# Side-chain changes in a minibinder against a bacterial CbrC family protein

The binder covered a mixed surface on its target, a bacterial CbrC family protein. Helix, strand and C-terminal residues formed a largely nonpolar patch. Beside it lay a loop with adjacent positive and negative charges, and a polar loop with two consecutive glutamines.

Target sequence: MERPAFTYHPNAYALSFEEVDGICDCCGQPRTLRYRGPFYTRLRPDYLCPWCIADGRAVASYEGEFTGWSDIEGVSPDPADPPPSIARELLLEICERTPGYPSWQQSVWLSHCERPCAFLGFAGSDDLLPILDQVRPDVAEVNPRDADWVLAHLSRDGMMVGCLFQCLECGQHRLHVDLG

Starting binder, 72 residues: MTEEEKAKEVLKKLAKVLVEENFDPLEMFKVLFTAIEEVGKEAGLTEEEIKKAKKTVNKLAWPIIFKVWEER

A model of the two together, with the target as the first chain:
Amino acid sequence: MERPAFTYHPNAYALSFEEVDGICDCCGQPRTLRYRGPFYTRLRPDYLCPWCIADGRAVASYEGEFTGWSDIEGVSPDPADPPPSIARELLLEICERTPGYPSWQQSVWLSHCERPCAFLGFAGSDDLLPILDQVRPDVAEVNPRDADWVLAHLSRDGMMVGCLFQCLECGQHRLHVDLG
Amino acid sequence: MTEEEKAKEVLKKLAKVLVEENFDPLEMFKVLFTAIEEVGKEAGLTEEEIKKAKKTVNKLAWPIIFKVWEER
């Protein structure tokens, strides 16, 4: 049986799953892929397979979310603010049917062209050199006086990590810096 | 003085001490986040609550740490 594809987390199997035999707590099926990423619920299942994430059963069964609504760029936590321009079905896909990514701080899911970006993975300074012009503005927006220092000190797996995204409409790369 | 203003003043003093000990901004953040983790664990905070606390402290500390570093 072919494993599901995740439009907004195309490298999910390398980043948020481990290969281990077990029984999925959600669907009861014998599986070889166990989810190891974030899942915000009152009682987290021990073994969660990718099929139950992709079709929404995990969120329905455990009343959880993989990414918080207000963690998506463009979505305000204040109910007095205008609703987001991003289509509701896309927000639900991110929050309820897309594996999250591990992070030091509360995660951020970047958007562009009025839709969520695809999370590509973690990046260090050398990974970003070919696309530096694309990602520098994101760093400078948060860190206007120190953007060059930040861009020079990222690692894929260290204390200061680049979380790399790409817009699926125009191809623009975006960067969120996670610090732990 | 407000609670936030007191926190910023203390963070500035801490950053100055750390710069005198030759800590760069990453090392200064390491000190802060280690303290948050240890205090949070002793207080019974969940991993998610600690992540939220780190994000809150990061917003407050970032401009202070880099300003002190630039003025070293």

From helix 2 of the binder, Pro25, Leu26, Phe29, Lys30 and Phe33 together covered target Trp149, His153, Met159, Met160, Leu179 and Gly180. Helix 3 ran from target Tyr40, past Gln105 and Gln106, to Arg145 and Asp146, with binder Trp62 and Phe66 reaching the nonpolar patch.

All structures and binding effects described here were computed, and none was measured. Each trial made one change to the best design so far, called the reference, which was initially the starting binder.

## 1. W62R

Binder Trp62, in helix 3, lay against target Asn143, Val150 and Leu179 and hydrogen-bonded to Asn143. The W62R variant was predicted to leave the binder far less able to bind the target. No reliable complex was obtained, and the change was discarded. Placing a charge beside nonpolar valine and leucine side chains was probably costly.

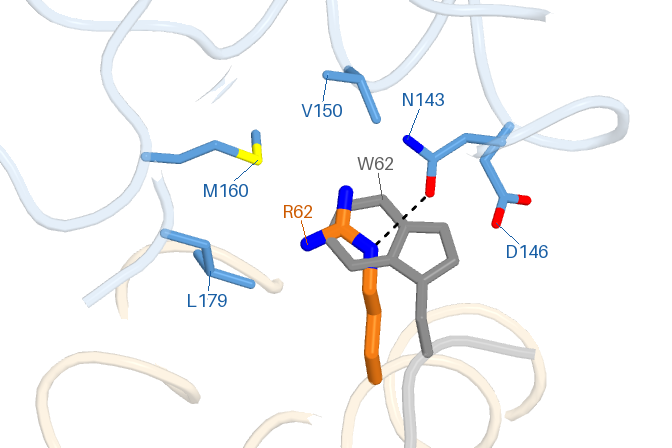
W62R with target Asn143, Asp146, Val150, Met160 and Leu179, showing the old side chain in gray, the new one in orange and target residues in blue. In every panel, a dashed line is a polar contact in that particular model; the description keeps to bonds found in a majority of the models.

## 2. K52Y

Binder Lys52, in helix 3, rested on target Gln106. Given K52Y, predicted binding dropped sharply, and lysine was retained. The variant's placement was too uncertain to assign contacts. A rigid ring may have fitted this polar loop less readily than a flexible lysine.

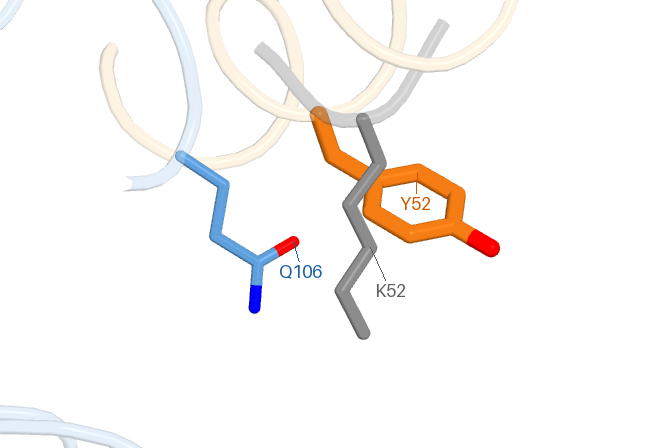
K52Y beside target Gln106.

## 3. E70W

Near the end of helix 3, binder Glu70 lay against target Arg145 and formed a salt bridge with it. All told, the E70W variant was computed to bind much more weakly. It had no well-defined bound position and was set aside. A bulky, neutral indole cannot form a salt bridge, which plausibly made it a poor partner for this charged loop.

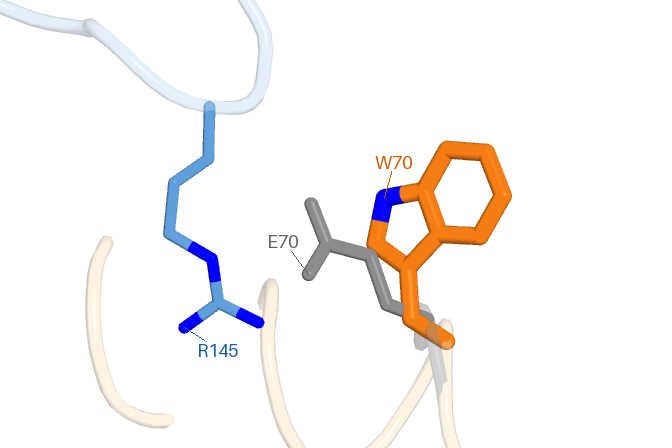
E70W near target Arg145, with the variant superposed on the reference.

## 4. W62T

This change put a small hydroxyl-bearing residue where binder Trp62 met target Asn143, Val150 and Leu179. As a result of W62T, modelled affinity decreased greatly, and the reference stood. The binder could not be placed with confidence. Threonine was probably too short and polar to cover the nonpolar surface here.

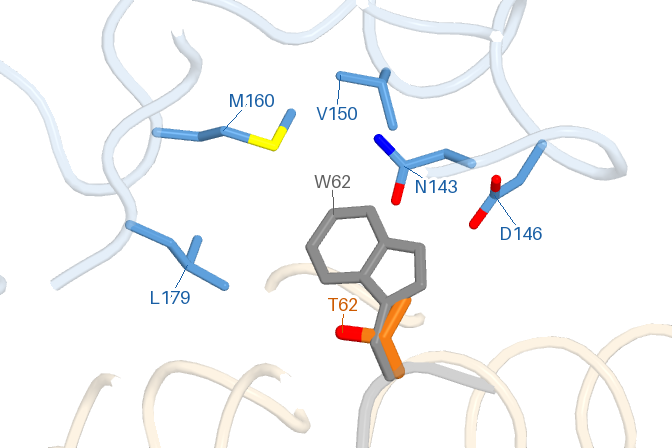
W62T superposed on the reference, with target Asn143, Asp146, Val150, Met160 and Leu179.

## 5. N58T

Binder Asn58, midway along helix 3, touched target Gln105. The N58T variant was expected to leave the binder about as able to bind as before, and it was not adopted. Thr58 hydrogen-bonded to Gln105, while binder Asp24 gained contact with target Trp149, and binder Phe66 with target Val150. One small polar residue apparently could replace another, although the added contacts brought no clear advantage.

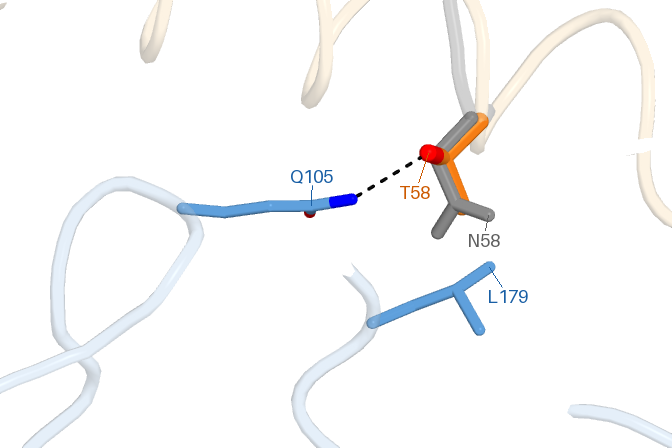
N58T with target Gln105 and Leu179.

## 6. N58Y

Binder Asn58, still next to target Gln105, was exchanged for an aromatic residue. Computed binding, given N58Y, fell steeply, and the change was rejected. No dependable contacts could be read. Tyrosine has a hydroxyl, as threonine does, so its much greater bulk was the likelier difficulty.

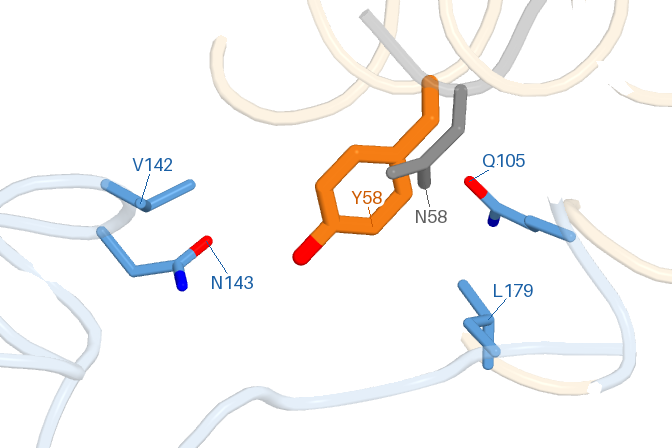
N58Y with target Gln105, Val142, Asn143 and Leu179.

## 7. N58L

Here the amide of binder Asn58, beside target Gln105, gave way to a nonpolar group of similar size. Overall, the N58L variant was predicted to bind far more weakly, and asparagine stayed. No convincing bound arrangement emerged. Leucine's side chain cannot hydrogen-bond, and the three substitutions together suggested a need for both compactness and polarity.

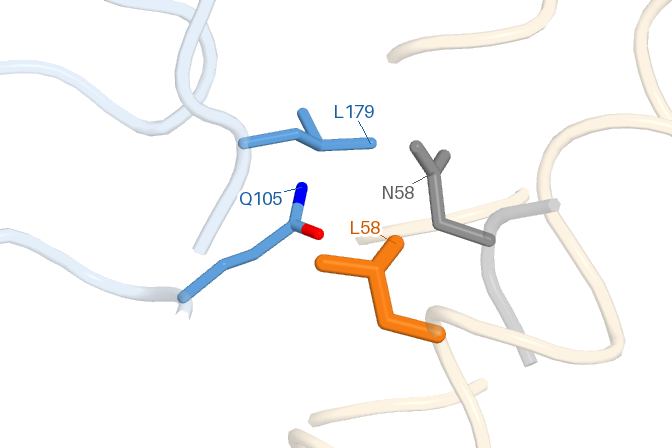
N58L beside target Gln105 and Leu179.

## 8. F33D

In helix 2, binder Phe33 sat against target Met159, Leu179 and Gly180. With F33D, predicted affinity decreased markedly. The complex was poorly defined, and the variant was dropped. Aspartate presumably sacrificed the ring's hydrophobic contact while bringing a charge to a surface ill suited to solvate it.

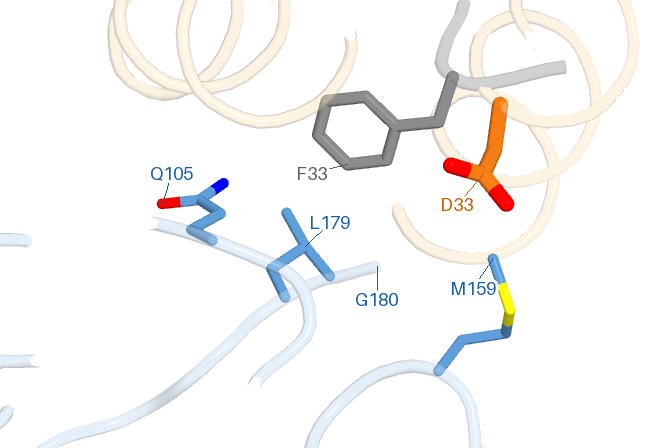
F33D with target Gln105, Met159, Leu179 and Gly180.

## 9. F33Y

This change added a hydroxyl to the ring of binder Phe33, which covered target Met159, Leu179 and Gly180. The F33Y variant was modelled as far less able to bind, so phenylalanine was kept. There was no trustworthy complex to show why. The hydroxyl may have lacked room or a hydrogen-bond partner, consistent with a site that disfavored polar groups.

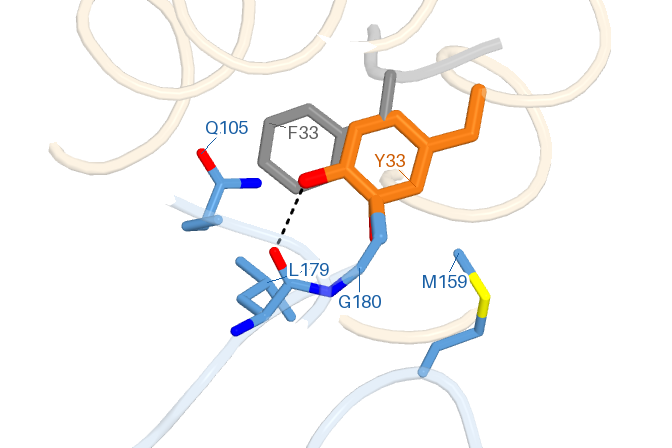
F33Y among target Gln105, Met159, Leu179 and Gly180.

## 10. E70R

The charge of binder Glu70, the salt-bridge partner of target Arg145, was reversed. Given E70R, predicted binding rose, and the variant became the reference. Arg70 still lay against Arg145, despite their like charges, and formed a salt bridge with target Asp146. Binder Trp69 also gained contact with target Trp149. These additions probably outweighed the repulsion, which the ability of flat guanidinium groups to stack may have softened.

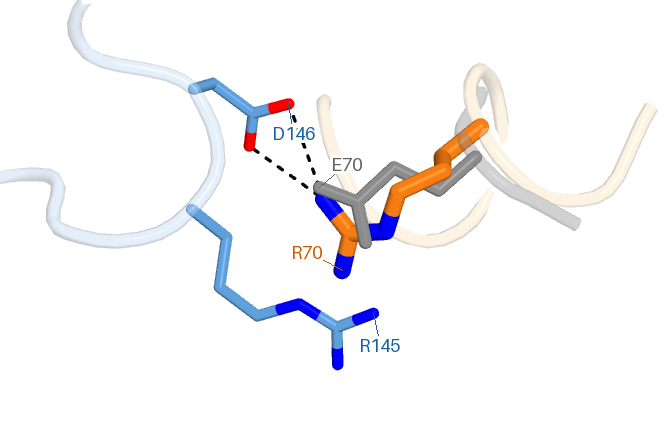
E70R with target Arg145 and Asp146.

## 11. K51V

In the reference, binder Lys51 of helix 3 hydrogen-bonded to the backbone of target Ser103, touched Gln105 and shared a backbone-to-backbone hydrogen bond with Gln106. On balance, the K51V variant was computed to bind much more weakly and was not kept. Its position on the target was unresolved. Valine could not supply lysine's side-chain hydrogen bond, and its branched shape may also have strained the helix.

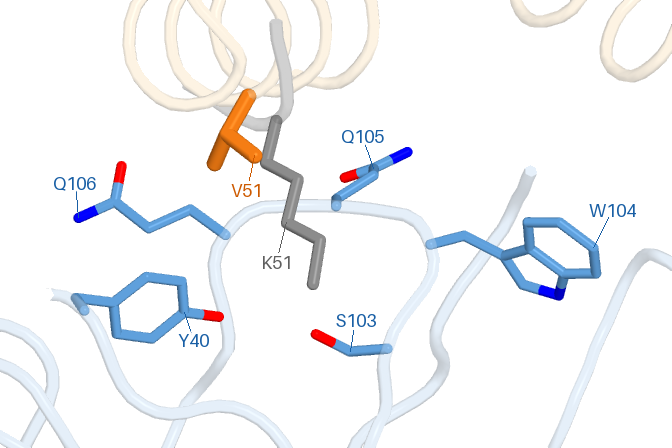
K51V overlaid on the reference, with target Tyr40, Ser103, Trp104, Gln105 and Gln106.

## 12. K54M

One helical turn further on, binder Lys54 leaned on target Gln105. As a result of K54M, expected affinity decreased sharply, and the reference was unchanged. No reliable geometry was found. Methionine is similarly long and flexible, so the lost charge may have mattered, but the original contact did not explain so large an effect.

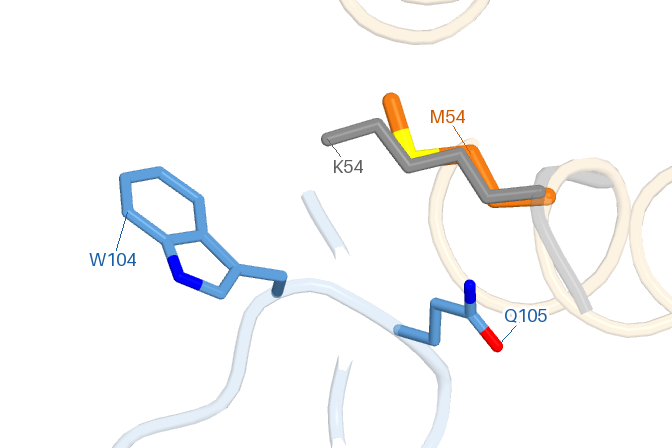
K54M overlaid on the reference, beside target Trp104 and Gln105.

## 13. W62L

Binder Trp62 still contacted target Asn143, Val150 and Leu179, although the reference now lacked its hydrogen bond to Asn143. The W62L variant was predicted to leave the binder better able to bind, making E70R+W62L the reference. Leu62 only grazed target Val142, Asn143 and Leu179, so contacts alone did not account for the gain. Taken with the arginine and threonine results, this suggested that hydrophobic character mattered more here than a large ring.

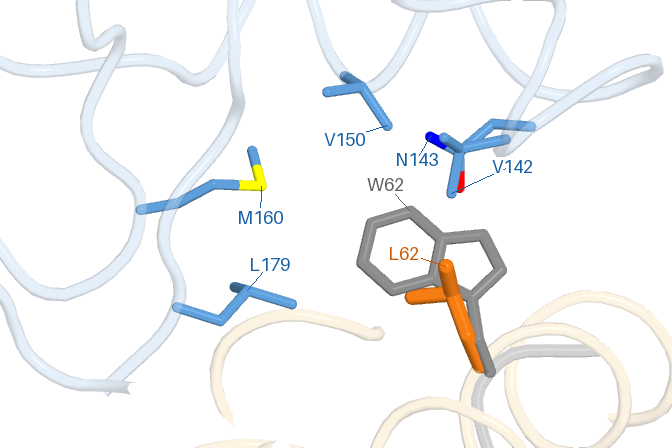
W62L with target Val142, Asn143, Val150, Met160 and Leu179.

## 14. R70K

Binder Arg70, which lay along target Arg145 and paired with Asp146, was replaced by another cation. Modelled binding, given R70K, dropped steeply, and arginine was retained. The variant had no clear binding mode. Positive charge alone seemed insufficient, perhaps because lysine lacks arginine's reach and its flat, multiply hydrogen-bonding tip.

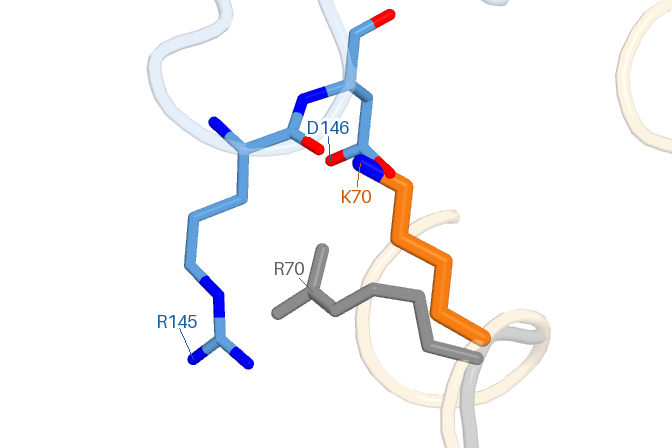
R70K superposed on the reference, with target Arg145 and Asp146.

## 15. E48R

Near the start of helix 3, binder Glu48 rested on target Tyr40. All told, the E48R variant was predicted to bind more strongly, and it replaced the reference. Arg48 kept the Tyr40 contact and also reached target Glu65, forming a salt bridge. The gain probably came from presenting a long, positive side chain to an acidic neighbor that glutamate could not pair with.

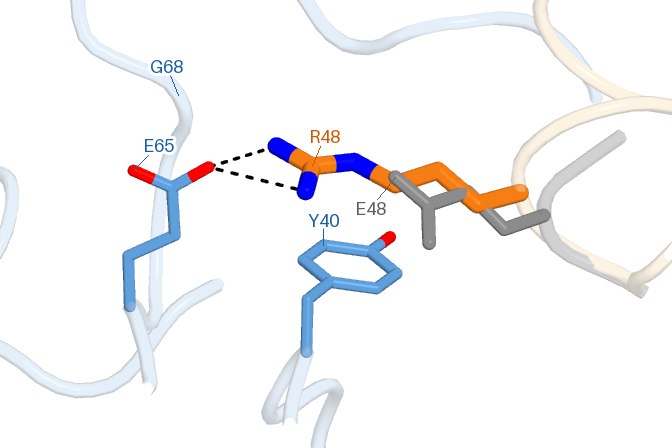
E48R with target Tyr40, Glu65 and Gly68.

## 16. W69M

Binder Trp69, late in helix 3, lay against target Trp149. Following W69M, computed affinity decreased, and tryptophan was kept. Met69 made no consistent contact with the target. The broad indole probably offered Trp149 a surface that the slender methionine could not match.

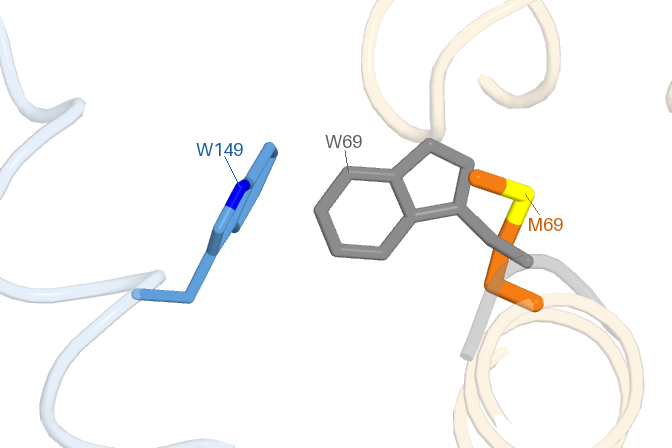
W69M beside target Trp149.

## The final design and the target's preferences

The best design was E48R+W62L+E70R. It was predicted to bind far better than the starting binder, and its interface was modelled with confidence.

Final sequence: MTEEEKAKEVLKKLAKVLVEENFDPLEMFKVLFTAIEEVGKEAGLTEREIKKAKKTVNKLALPIIFKVWRER

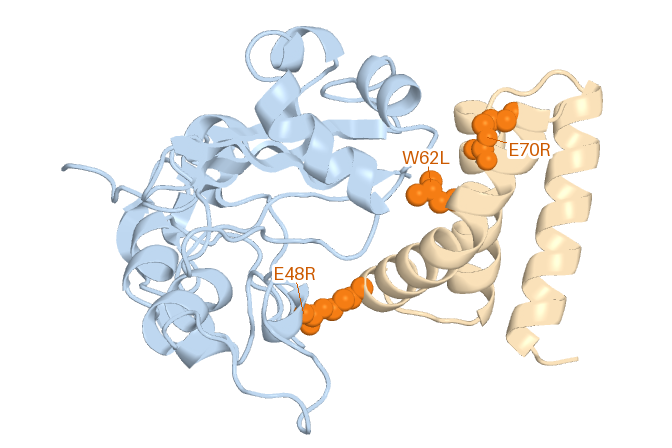
The whole final complex, with the target in pale blue, the binder in pale orange and side chains that differ from the start as orange spheres.

Over the target's nonpolar patch, the predictions favored hydrophobic binder residues: phenylalanine at 33 against Leu179 and Gly180, leucine at 62, and tryptophan at 69 against Trp149. Binder Pro25, Leu26, Phe29, Lys30 and Phe66 also covered this patch, although they were not varied.

Along the target's glutamine loop, the predictions favored lysines at binder positions 51, 52 and 54, and a small polar residue, asparagine or threonine, at 58. At the ends of helix 3 they favored arginines, with binder Arg48 paired to target Glu65 and binder Arg70 to target Asp146.

They argued against polar groups at binder positions 33 and 62, bulky or nonpolar replacements facing the glutamine loop, tryptophan at 70 and methionine at 69. Even the seemingly conservative F33Y and R70K were strongly disfavored, so a side chain from the same chemical class was no assurance of similar predicted binding.